Designing a nanobody against a RelE/StbE family toxin

A tryptophan on a short strand near the N-terminus was the landmark of this site, with a helical surface of charged and hydrophobic residues beside it. The target was an addiction module toxin of the RelE/StbE family, and the binder was a nanobody. All structures and outcomes here were computed, so they are a model's predictions of binding rather than measurements.

Target sequence: MRRLIWAKAFRRALKRIVKQRPDILPKVEKALRLLAEDPFHPELHSHKLKGQLERMWACSIDYDNRILFMFLKNPDSGADDVLLVSMGTHQEVY

Starting nanobody: QVQLVESGGGSVQPGGSLRLSCVVSGYTFSIYLAGWFRQVPGKGLEWVSGILGDASATYYADSVKGRFTISQDNAKNTVYLQMNSLKPEDTAMYYCAALVELSGGGRSYYYWGKGTQVTVSS

Numbering is sequential along each chain, not an antibody scheme. At the start, the nanobody's CDR3 ran along the target strand bearing W6, while CDR1, CDR2 and the framework covered the helices from R11 to R33. Every change was made in the nanobody, on the best design so far, called the baseline.

Design 1. Y32T, in CDR1, underperformed the starting design in silico. The tyrosine had rested against the target's R11 and hydrogen bonded to it; with threonine, the model found no reliable placement. Threonine kept a hydroxyl, but probably lacked the reach and flat surface that suit an arginine neighbor.

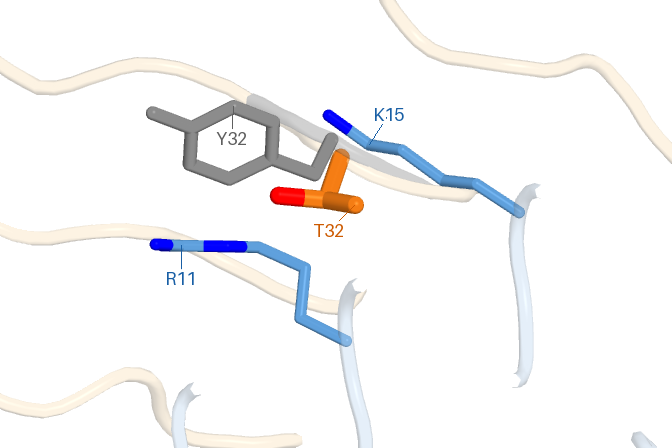
Y32T beside target R11 and K15, with the old side chain gray, the new one orange and target residues blue. In every panel, a dashed line is a polar contact in that particular model; some don't hold up in repeat predictions, and the text doesn't count them.

Design 2. With Y59H, in CDR2, predicted affinity increased greatly. Tyrosine had touched the target's V18, P22 and L25, whereas histidine met P22, D23, L25 and P26. The smaller polar ring may have fitted better between the prolines and beside the aspartate. Nearby, the binder's S56 reached target K19, although hydrogen bonds to target E29 and W6 were lost elsewhere, and its G35 backbone gained one to E29. This became the baseline.

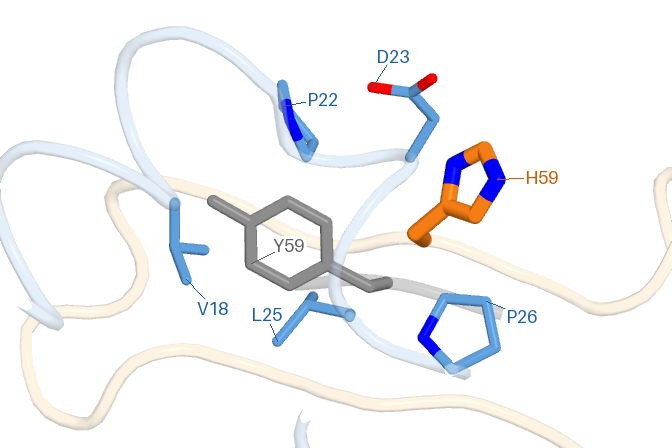
Y59H with target V18, P22, D23, L25 and P26.

Design 3. L33I in CDR1 and L52R in CDR2 together ranked far lower. Binder L33 had contacted the target's L14 and E29, and binder L52 its K15, V18 and K19. No dependable pose emerged. An arginine facing lysines might have been repelled, but the isoleucine could also have contributed.

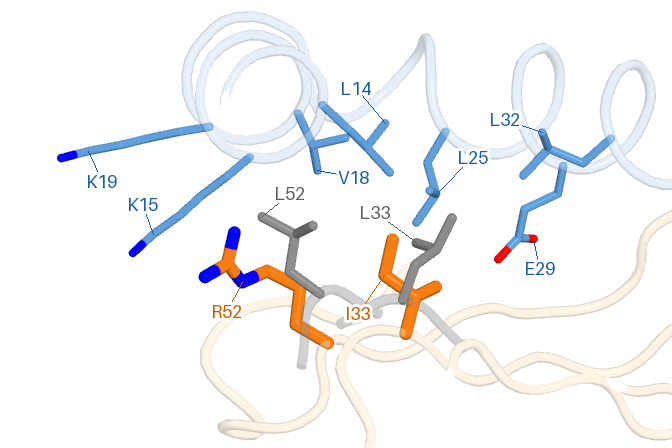
L33I and L52R amid target L14, K15, V18, K19, L25, E29 and L32.

Design 4. Y32F, paired with S108H in CDR3, outperformed the baseline in silico. Phenylalanine gave up tyrosine's hydrogen bond to target R11 and its contact with W6, but stayed against R11 and reached L14 and K15. That suggested the ring mattered more than the hydroxyl. Histidine touched the target's W6, as serine had. Neither change was tested alone, and both were carried forward.

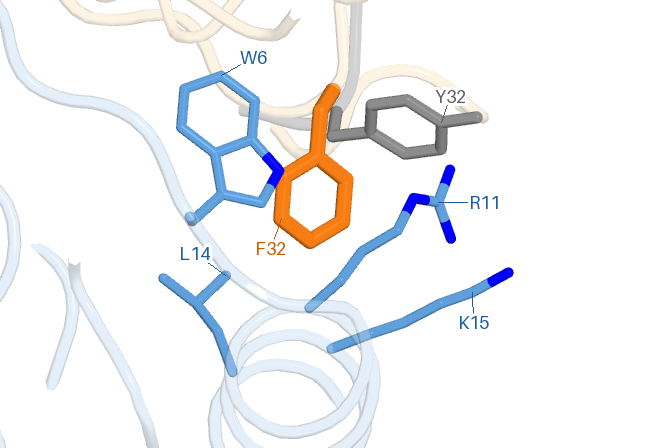
Y32F against target W6, R11, L14 and K15.

Design 5. G50R in CDR2 with V100W in CDR3 was predicted to be strongly deleterious. The glycine had only grazed the target's L25 and E29, and the valine its W6. The new complex could not be placed with confidence, perhaps because there was no room for such large side chains.

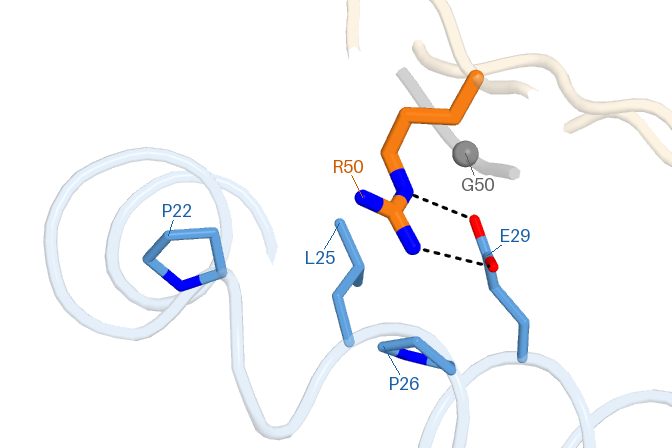
G50R near target P22, L25, P26 and E29.

Design 6. Predicted affinity decreased sharply with G35F in CDR1, G50E and V100N, and the pose was again uncertain. The backbone of binder G35 had hydrogen bonded to target E29. A phenyl ring there could have crowded the interface, while glutamate at 50 would have brought a like charge toward E29. Asparagine's share, at a position on the fringe of target W6, was unknown.

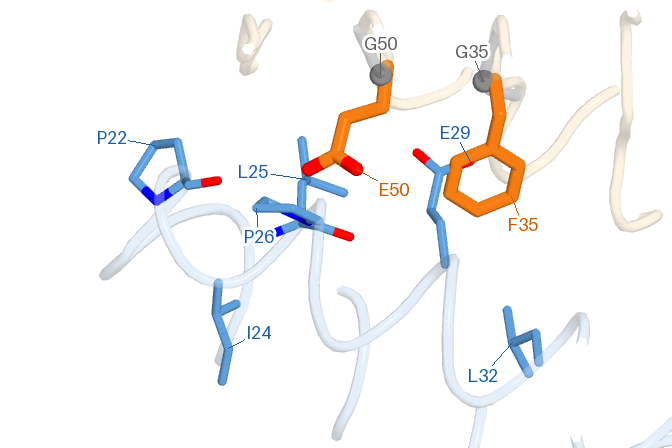
G50E and G35F, laid onto the earlier design's pose, with target P22, I24, L25, P26, E29 and L32.

Design 7. S56D in CDR2, with L99T and Y110D in CDR3, underperformed badly in silico. Despite its complementary charge, aspartate at 56 lost serine's contact with target K19. Threonine kept leucine's contact with target W6 but lost L32. Binder Y110 had covered the target's L4, L32, R33 and A36, whereas aspartate only skimmed L4, W6 and L32. Shorter, polar side chains probably served this hydrophobic patch poorly.

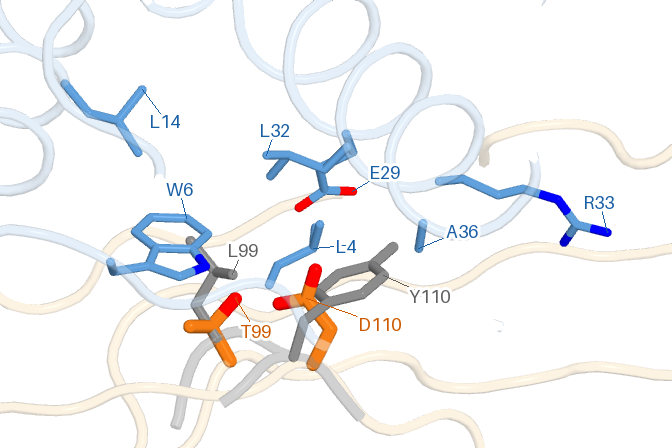
Y110D and L99T with target L4, W6, L14, E29, L32, R33 and A36.

Design 8. The combination of F32V, L52V and the CDR3 change Y109I ranked much lower. Valine at 32 touched the target's W6 and R11 but no longer L14 or K15, and valine at 52 kept V18 but lost K19. Isoleucine exchanged tyrosine's contacts with target R3 and I5 for glancing ones with L4 and W6. All were still hydrophobic, so lost reach was a plausible cause.

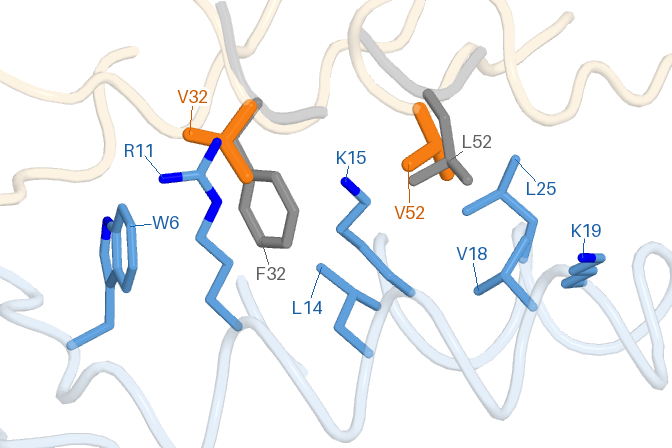
F32V and L52V near target W6, R11, L14, K15, V18, K19 and L25.

Design 9. L52Y, H59D and Y110I brought a large decrease in predicted affinity. The original residues had met the target at V18 and K19, around its prolines, and around L4, respectively. Aspartate at 59 might have been repelled by target D23, but without a trustworthy pose the cause stayed open.

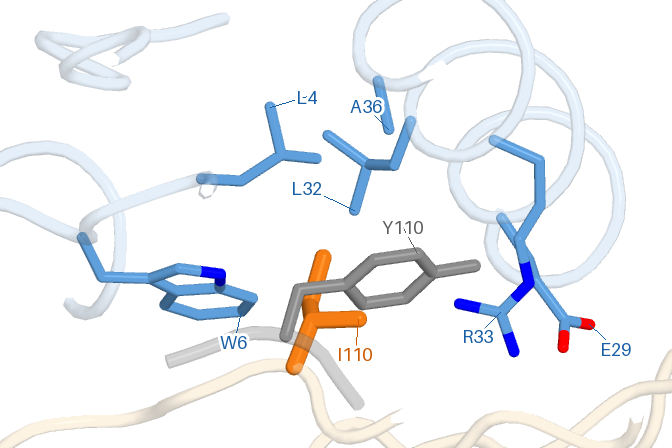
Y110I beside target L4, W6, E29, L32, R33 and A36.

Design 10. T28I in CDR1, A57V in CDR2 and Y110V were jointly predicted to be beneficial. Position 28 made no lasting target contact before or after. Valine at 57 added target K19 to alanine's V18 and P22. Valine at 110 gave up the target's L32, R33 and A36, but stayed against L4 and formed a backbone hydrogen bond with it, consistent with valine's preference for strands. Binder D54 also gained a salt bridge to K19. The credit could not be divided, and all three changes entered the baseline.

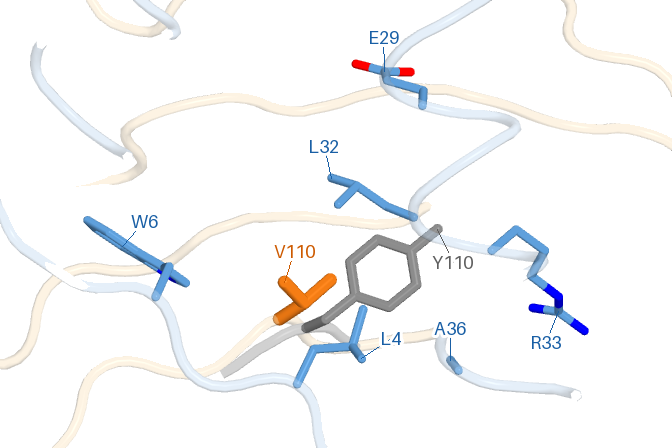
Y110V with target L4, W6, E29, L32, R33 and A36.

Design 11. F32N with L33I fell far below the baseline in the ranking. Asparagine hydrogen bonded to target R11 and touched W6, but lost the ring's contacts with L14 and K15. Isoleucine kept target E29 and traded L25 for W6. The pose shifted, framework contacts were lost, and binder R107 approached the like-charged target R3. A hydrogen bond apparently could not make up for the lost nonpolar surface.

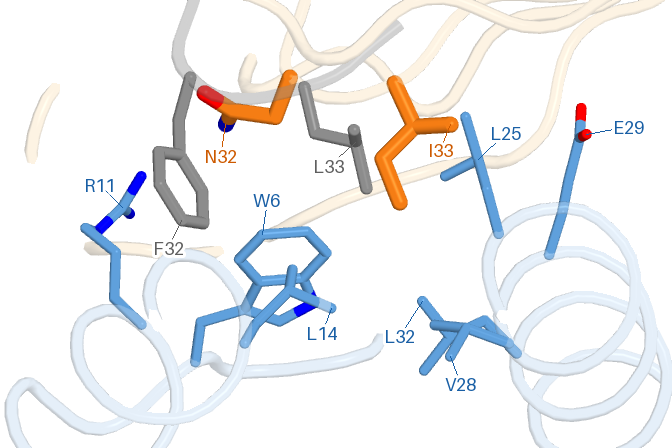
L33I and F32N with target W6, R11, L14, L25, V28, E29 and L32.

Design 12. For A34V in CDR1 with L99F, predicted affinity decreased steeply. Alanine had brushed target E29, and leucine had nestled against target W6 and L32. Neither replacement held a consistent contact, and the framework lost target K30. The added bulk may have kept the surfaces apart.

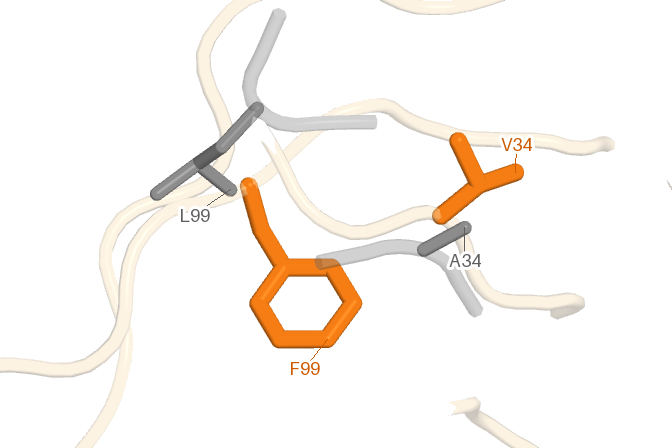
L99F and A34V, with the old binder laid onto the new pose and no target residue close enough to draw.

Design 13. V100Y alone was predicted to be highly deleterious. Tyrosine, like valine, made only marginal contact with target W6, so the local contacts did not explain the drop. Elsewhere, binder Y109 lost its backbone hydrogen bond to W6 and binder H59 lost target P26, hinting at an indirect disturbance.

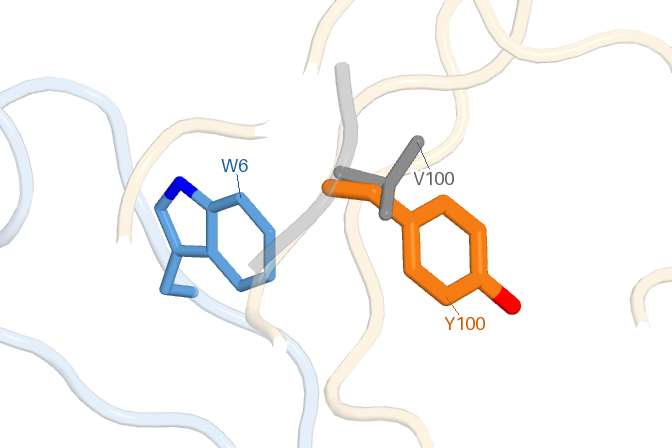
V100Y beside target W6.

Design 14. F32W, V57A and Y109S underperformed by a wide margin in silico, leaving no credible pose. Tryptophan may have been too large for phenylalanine's place among the target's W6, R11, L14 and K15. The other changes, however, removed surface that had met target K19, R3 and I5.

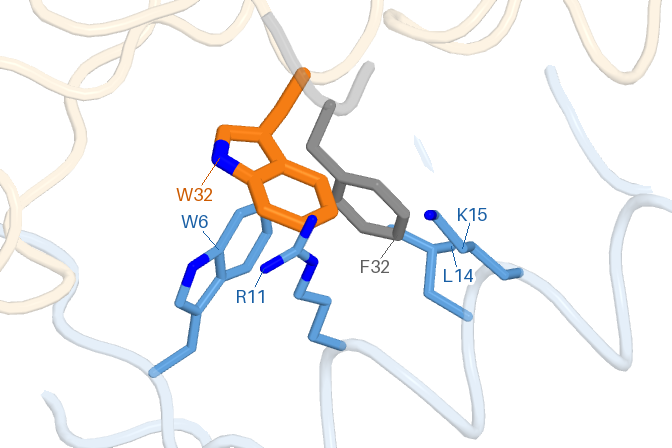
F32W with target W6, R11, L14 and K15.

Design 15. I51L in CDR2 with Y109D ranked far lower. Position 51 remained at the edge of target L25. Aspartate kept tyrosine's contact with target R3, but lost I5 and the backbone hydrogen bond to W6, while binder R107 left I5 and neared R3. An opposite charge seemed a poor substitute for a ring lying along this strand.

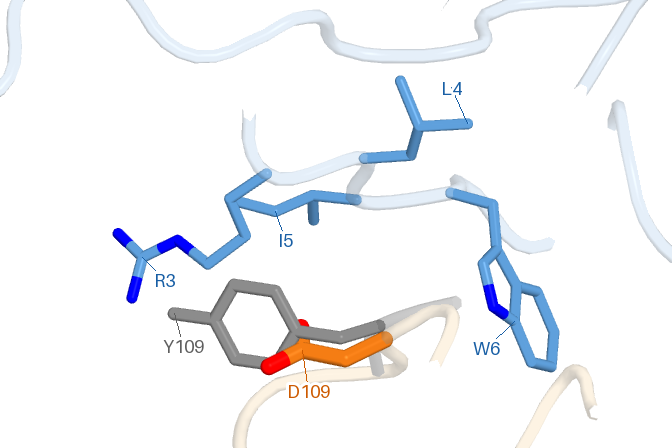
Y109D along target R3, L4, I5 and W6.

Design 16. Predicted affinity decreased with D54Y in CDR2, S56A and V110L. Tyrosine forfeited aspartate's salt bridges to target K15 and K19, alanine lost serine's faint touch on K19, and leucine lost both the side-chain contact and the backbone bond with target L4. Losing either the charge pairing or the strand pairing could have been responsible.

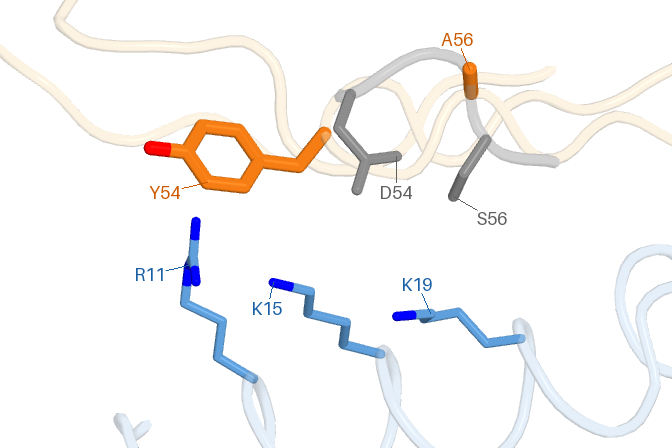
D54Y and S56A near target R11, K15 and K19.

The best design overall was design 10, which carried T28I, Y32F, A57V, Y59H, S108H and Y110V. It ranked far higher than the start, and its interface was modelled with confidence.

Final nanobody: QVQLVESGGGSVQPGGSLRLSCVVSGYIFSIFLAGWFRQVPGKGLEWVSGILGDASVTHYADSVKGRFTISQDNAKNTVYLQMNSLKPEDTAMYYCAALVELSGGGRHYVYWGKGTQVTVSS

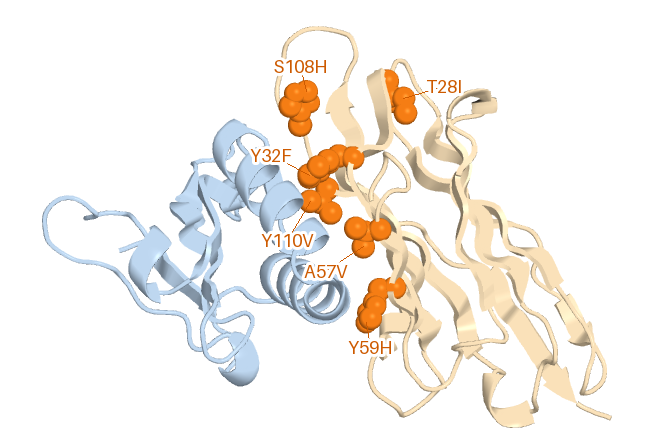
The final complex, with the target pale blue, the binder pale orange and side chains differing from the start as orange spheres.

So what did this target want? Along its strand, the predictions favored CDR3 backbone pairing with L4 and W6, with valine at binder position 110, tyrosine at 109 and leucine at 99, and an acidic E101 facing target R11. Along its helices, they favored a phenyl ring at binder position 32, aspartate at 54 facing K15 and K19, modest hydrophobic residues at 33, 52 and 57, and histidine at 59, the only gain traced to a single change. The framework's F37, L45, W47 and W112 completed the modelled interface.

The predictions disfavored losing the ring at binder positions 32 or 109, adding bulk at 34, 35, 50, 99 or 100, and placing acids at 59, 109 or 110. Only the warnings about 32 and 100 had support from single changes; the rest came from combinations and were less certain.